# Designing a minibinder for Mesoplasma FAD synthase

Target, FAD synthase: MELIKIEIDNLKVIAKKIAKFKRPFVATIGNFDGMHLYHQKVLAKAKEWSQYYDLPMVVISFSQNIYDYLNYEENRITSTKQKAEYIEKVYESELFIEVLTNDELVNTPKETFLNILKETFNIVRVVEGADFRFGAQGKGTVIDLQAVFGLENVWVEPRANEISSTKIRKLLKNGDKQAANDLLGIKVK

Starting binder: EKLTPEMKETLEKIADTIDKQAEIEIEERKKPGFDLKEYFDKMIPVNQELLRLLAKMEELLNQ

All structures and outcomes here are computed, with each substitution's effect inferred from a modelled interface rather than measured.

## Contacts around the target's 165–186 stretch

Round 1. Binder Ala15 rests against target Ser165, Ile168 and Arg169, and binder Leu61 against target Lys177, Ala180 and Ile186. What do A15G and L61F do?

Prediction: Modelled affinity decreases. The binder shifts, Gly15 only grazes its partners, and Phe61 adds target Asn181. Glycine probably costs both packing and helix stability, though either substitution could be responsible.

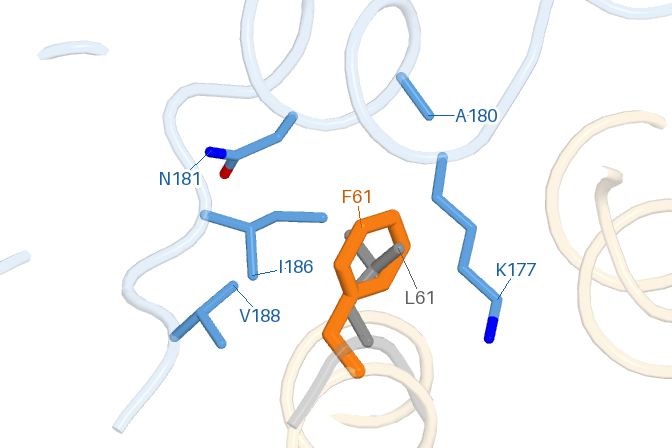
L61F near target Lys177, Ala180, Asn181 and Ile186, with the old side chain gray, the new orange and target residues blue. Throughout, dashed lines are the polar contacts of just the one model drawn; only those that persist from model to model count as bonds in the text.

Round 2. Binder Met7 touches target Lys177, while binder Asp19 hydrogen-bonds to target Ser165 and pairs with Arg169. How do M7Q and D19S fare?

Prediction: Expected affinity decreases, and no reliable pose emerges. Serine cannot keep the salt bridge, which may contribute.

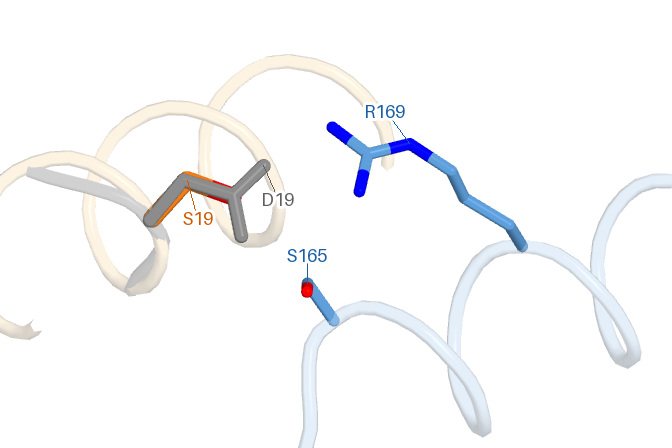
D19S overlaid on the parent's pose, beside target Ser165 and Arg169.

Round 3. What about M7Y and N47F, where binder Met7 meets target Lys177 and binder Asn47 has no consistent partner?

Prediction: Computed affinity decreases. The binder's placement is uncertain, so contacts cannot show whether either aromatic ring is responsible.

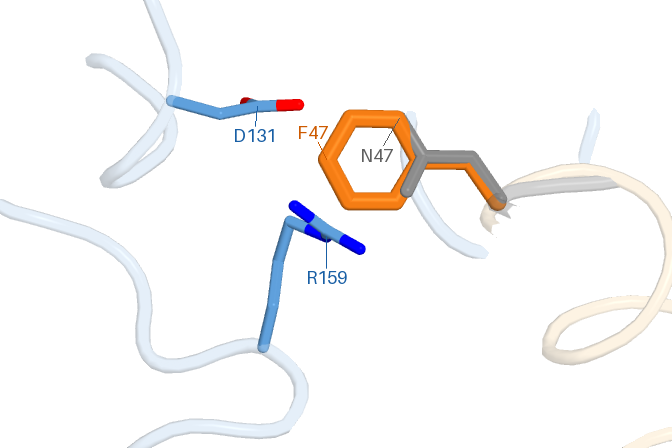
N47F overlaid on the parent's pose, near target Asp131 and Arg159.

Round 4. Binder Lys8 lies against target Leu172, and binder Glu58 against target Ile186. What follows from K8N and E58L?

Prediction: The pair decreases predicted affinity and leaves the pose unresolved. Asparagine may lack the reach of lysine's long carbon chain, and it favors helices less.

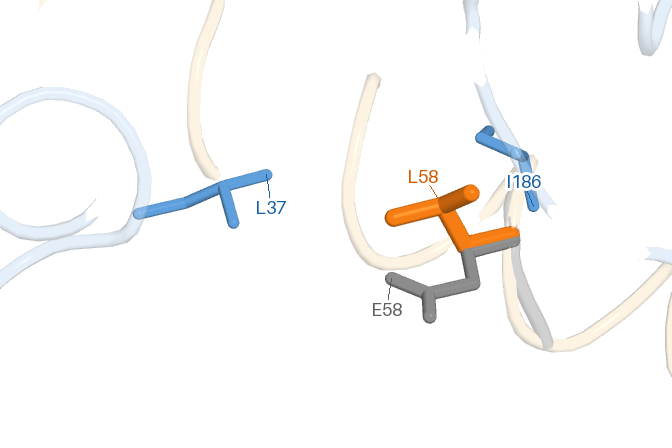
E58L overlaid on the parent's pose, near target Leu37 and Ile186.

Round 5. Binder Asp16 forms a salt bridge with target Arg169, and binder Ile18 touches target Ser165. What happens with D16R and I18N?

Prediction: Modelled affinity decreases, with no dependable placement. Repulsion between the arginines and loss of a hydrophobic side chain are both plausible causes.

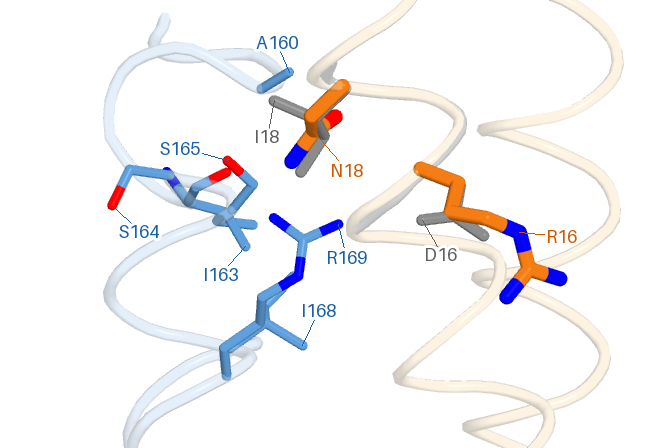
D16R and I18N overlaid on the parent's pose, near target Ser165, Ile168 and Arg169.

## Outlying positions and the binder's ends

Round 6. Neither Phe34 nor Asp41 of the binder consistently touches the target. Do F34I and D41Q matter?

Prediction: Expected affinity is about unchanged, and the parent stays. The pose moves, but neither new residue engages the target, which may explain the indifference.

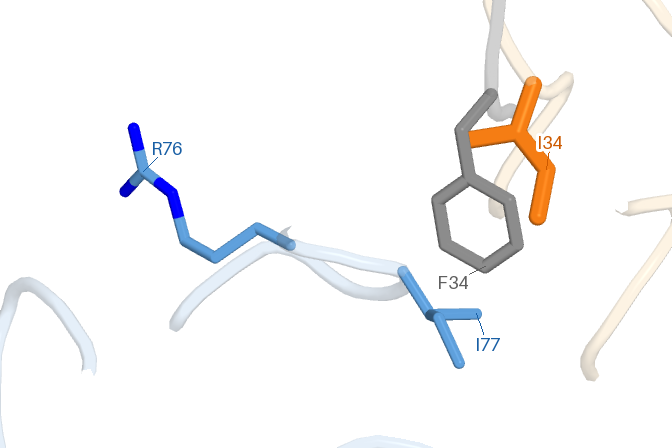
F34I in the variant's pose, with target Arg76 and Ile77.

Round 7. Binder Met7 leans on target Lys177, while binder Glu25 has no regular partner. What do M7Q and E25L bring?

Prediction: Computed affinity decreases. Neither new residue holds a contact, and binder Leu3 loses target Gly175, suggesting a looser N-terminal end with nothing gained in return.

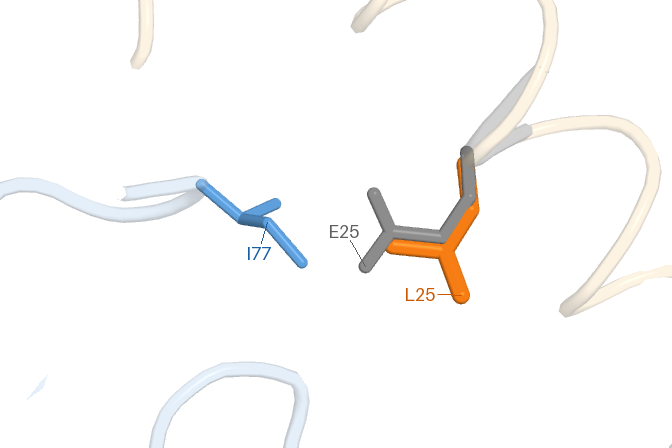
E25L in the variant's pose, with target Ile77.

Round 8. Binder Ala15 meets target Ser165, Ile168 and Arg169, and binder Leu61 meets target Lys177, Ala180 and Ile186. How do A15Y and L61Y compare?

Prediction: Modelled affinity decreases, and the binder finds no convincing position. With round 1, this hints that the starting pose suits alanine and leucine here, though neither site is tested alone.

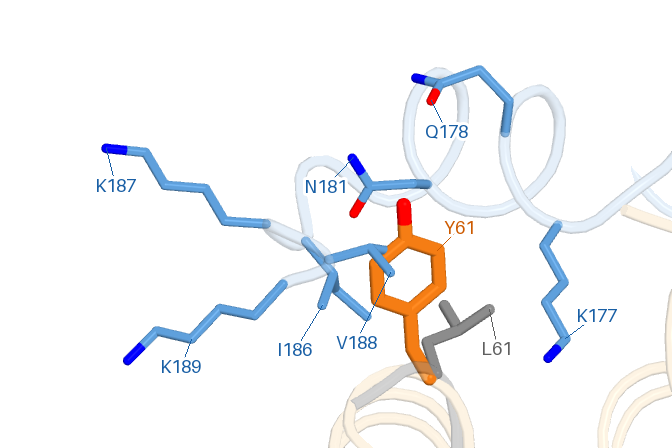
L61Y overlaid on the parent's pose, near target Lys177, Asn181 and Ile186.

Round 9. What of E25Q and L61D, which replace the binder's unengaged Glu25 and its Leu61 beside target Lys177, Ala180 and Ile186?

Prediction: Expected affinity decreases, and the pose is uncertain. Putting a carboxylate against alanine and isoleucine is probably costly, even with a lysine nearby.

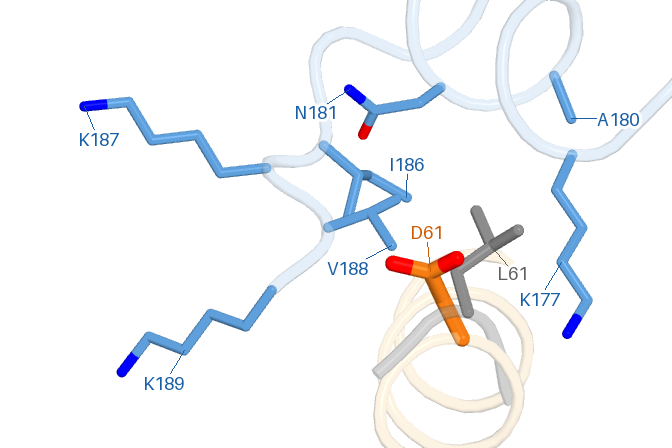
L61D overlaid on the parent's pose, near target Lys177, Ala180 and Ile186.

## Along both binder helices

Round 10. Binder Met7 contacts target Lys177, while binder Leu50 has no lasting contact. What results from M7Q and L50Y?

Prediction: Computed affinity increases, and this variant becomes the parent. Tyr50 lies against target Val156 and Pro158, while Gln7 only brushes Lys177. The binder repositions: its Leu11 and Ile14 reach target Leu184, and its Glu25 pairs with target Lys45. Binder Ile14 leaves target Ile168, and binder Leu61 leaves target Ala180.

An aromatic ring suits the nonpolar valine and proline surface. Since M7Q also appears in two unfavorable pairs, tyrosine is the likelier contributor, but no variant isolates it.

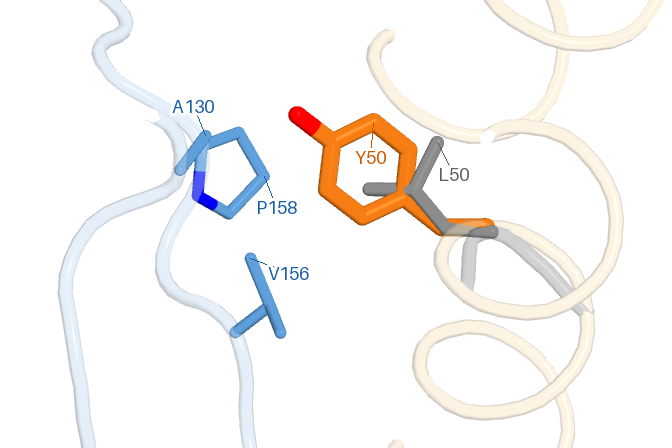
L50Y in the variant's pose, with target Ala130, Val156 and Pro158.

Round 11. Binder Asp19 bonds with target Ser165 and Arg169, and binder Asn62 touches target Lys189 and hydrogen-bonds to its backbone. What do D19M and N62Q change?

Prediction: Modelled affinity increases, and both are carried forward. Met19 settles against target Ile168, while Gln62 disengages. Binder Leu11 trades target Ile168 for Ala180 and Leu183, and binder Ala15 trades target Ser165 for Leu172, which binder Lys8 releases. In this pose, hydrophobic packing seems to outweigh the lost polar bonds.

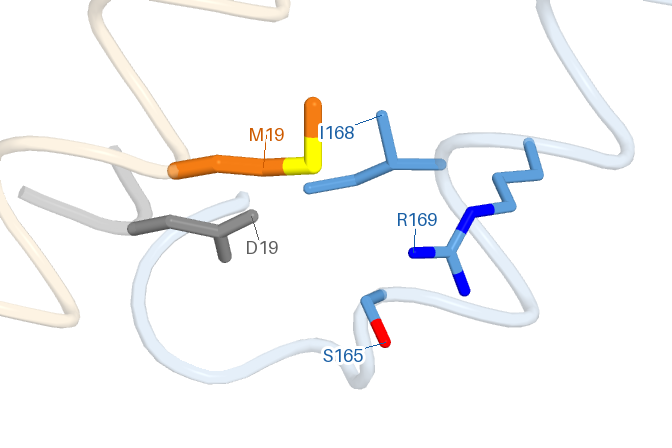
D19M beside target Ser165, Ile168 and Arg169.

## The second helix and the target's 143–158 stretch

Round 12. Binder Tyr50 covers target Val156 and Pro158, and binder Leu51 sits among target Gln146, Leu151, Val154 and Val156. How do Y50F and L51S fare?

Prediction: Together they decrease predicted affinity. Phe50 keeps the ring's partners, but Ser51 retains only Val156, and binder Leu11 loses target Ala180 and Leu183. Despite some new contacts elsewhere, serine probably leaves its site underfilled; the missing tyrosine hydroxyl could also matter.

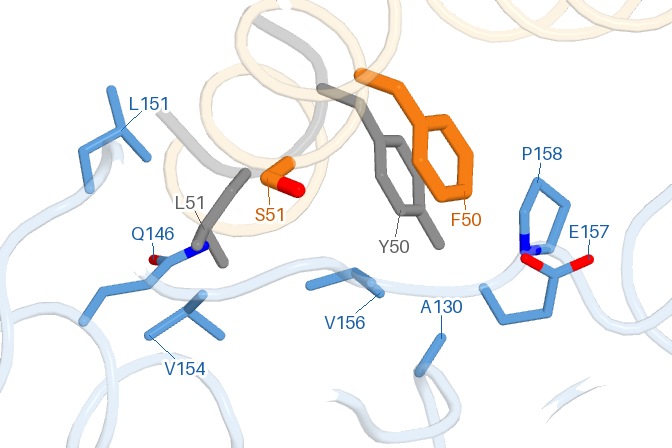
Y50F and L51S with target Gln146, Leu151, Val154, Val156 and Pro158.

Round 13. Binder Ala55 and Glu58 both touch target Ile143. What is the effect of A55L and E58D?

Prediction: Expected affinity increases, making this the parent. Both residues keep Ile143, Leu55 also reaches target Gln146, and binder Ile18 gains target Pro158, while binder Gln48 eases off target Leu151. Leucine may cover the patch more fully than alanine, although aspartate's share cannot be separated.

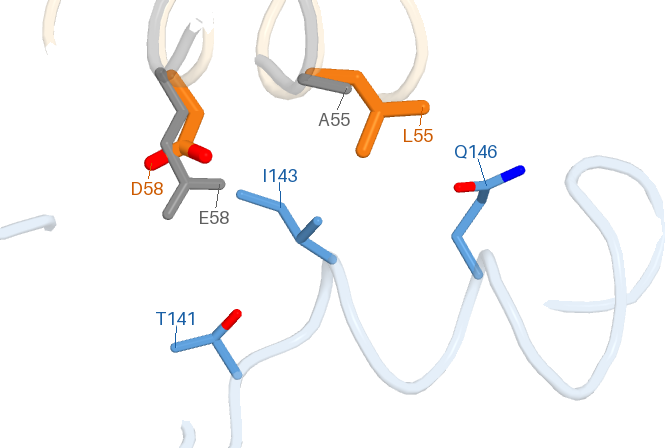
A55L and E58D with target Thr141, Ile143 and Gln146.

Round 14. Binder Glu6 has no stable partner, and binder Gln48 skims target Leu151 and Glu152. What comes of E6K and Q48L?

Prediction: Computed affinity holds roughly level, so the parent is kept. Leu48 packs against both target residues, while Lys6 stays free. The closer contact brings no evident benefit, for reasons the structure leaves open.

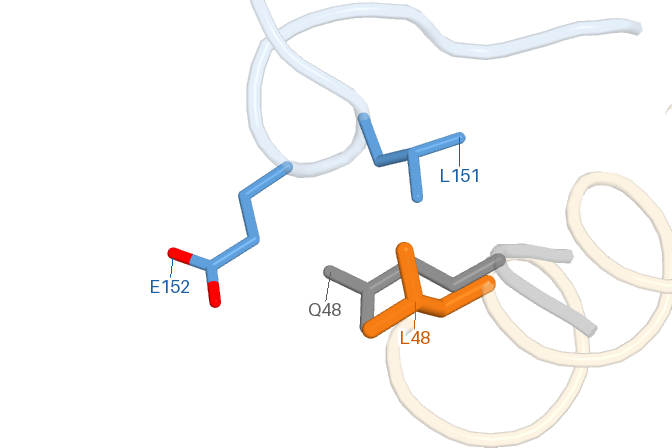
Q48L beside target Leu151 and Glu152.

Round 15. Binder Leu51 contacts target Gln146, Leu151, Val154 and Val156, and binder Leu55 contacts target Ile143 and Gln146. What do L51N and L55M do?

Prediction: Modelled affinity stays about the same, and neither is adopted. Asn51 keeps Gln146 and Val156 and hydrogen-bonds to the backbone of Leu151 and Val154. Met55 touches only Ile143, and binder Leu54 gains target Val156. The new bonds may compensate for lost packing in a way serine does not.

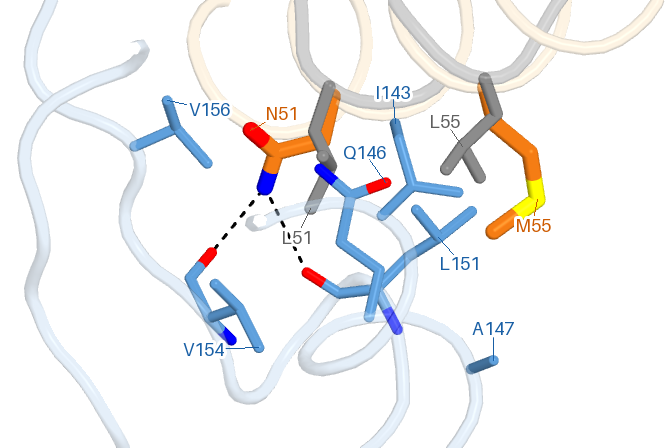
L51N and L55M with target Ile143, Gln146, Leu151, Val154 and Val156.

Round 16. Binder Asn47 rests on target Trp155 and hydrogen-bonds to the Val156 backbone, while binder Leu51 meets target Gln146, Leu151, Val154 and Val156. What happens with N47G and L51I?

Prediction: Expected affinity decreases sharply. Ile51 keeps leucine's partners, but Gly47 loses the hydrogen bond and scarcely reaches Trp155. The binder's first helix also changes partners, losing contacts with target Ala180 and Leu183. Glycine probably removes an anchor and destabilizes the second helix, though β-branched isoleucine may contribute.

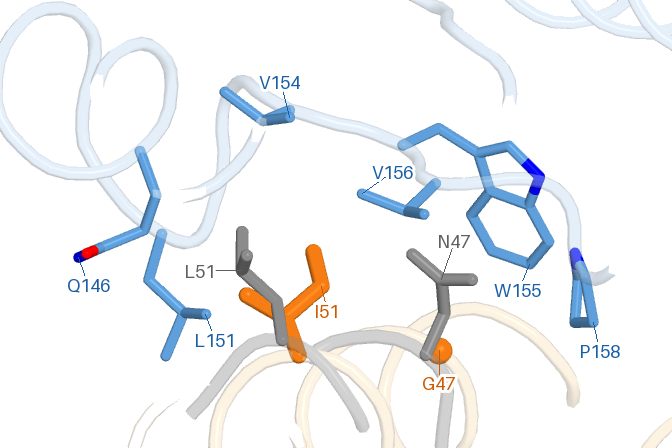
N47G and L51I with target Gln146, Leu151, Val154, Trp155 and Val156.

## The whole interface

The best design comes from round 13 and carries M7Q, D19M, L50Y, A55L, E58D and N62Q. Its predicted affinity is far above the starting binder's, and its interface is modelled with confidence.

Final binder: EKLTPEQKETLEKIADTIMKQAEIEIEERKKPGFDLKEYFDKMIPVNQEYLRLLLKMDELLQQ

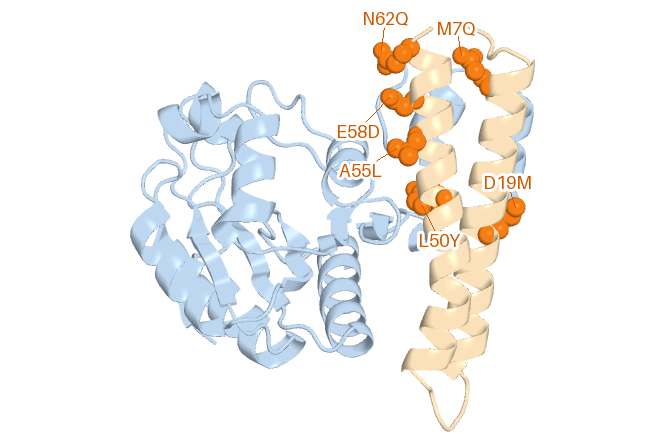
The final complex, with the target pale blue, the binder pale orange and side chains that differ from the start as orange spheres.

The predictions favor broad, largely hydrophobic contact from both binder helices. On the first, Leu11, Ile14, Ala15, Ile18 and Met19 supply nonpolar side chains to a target surface that includes Ile168, Leu172, Leu183 and Leu184.

On the second, they favor Asn47 bonding to the backbone of target Val156, an aromatic ring at 50 over target Val156 and Pro158, and a sizeable nonpolar residue at 55 against target Ile143. Position 51 appears to need either leucine's bulk or backbone hydrogen bonds like asparagine's. Binder Phe40 also lies against target Trp49, Tyr52 and Trp155, and binder Glu25 and Arg29 pair with target Lys45 and Glu48, though no round tests these contacts in this pose.

Because substitutions come in pairs, each preference is an inference. The predictions argue against glycine at binder positions 15 and 47, serine at 51 and, in the starting pose, arginine facing target Arg169 or an aromatic or acidic replacement for binder Leu61.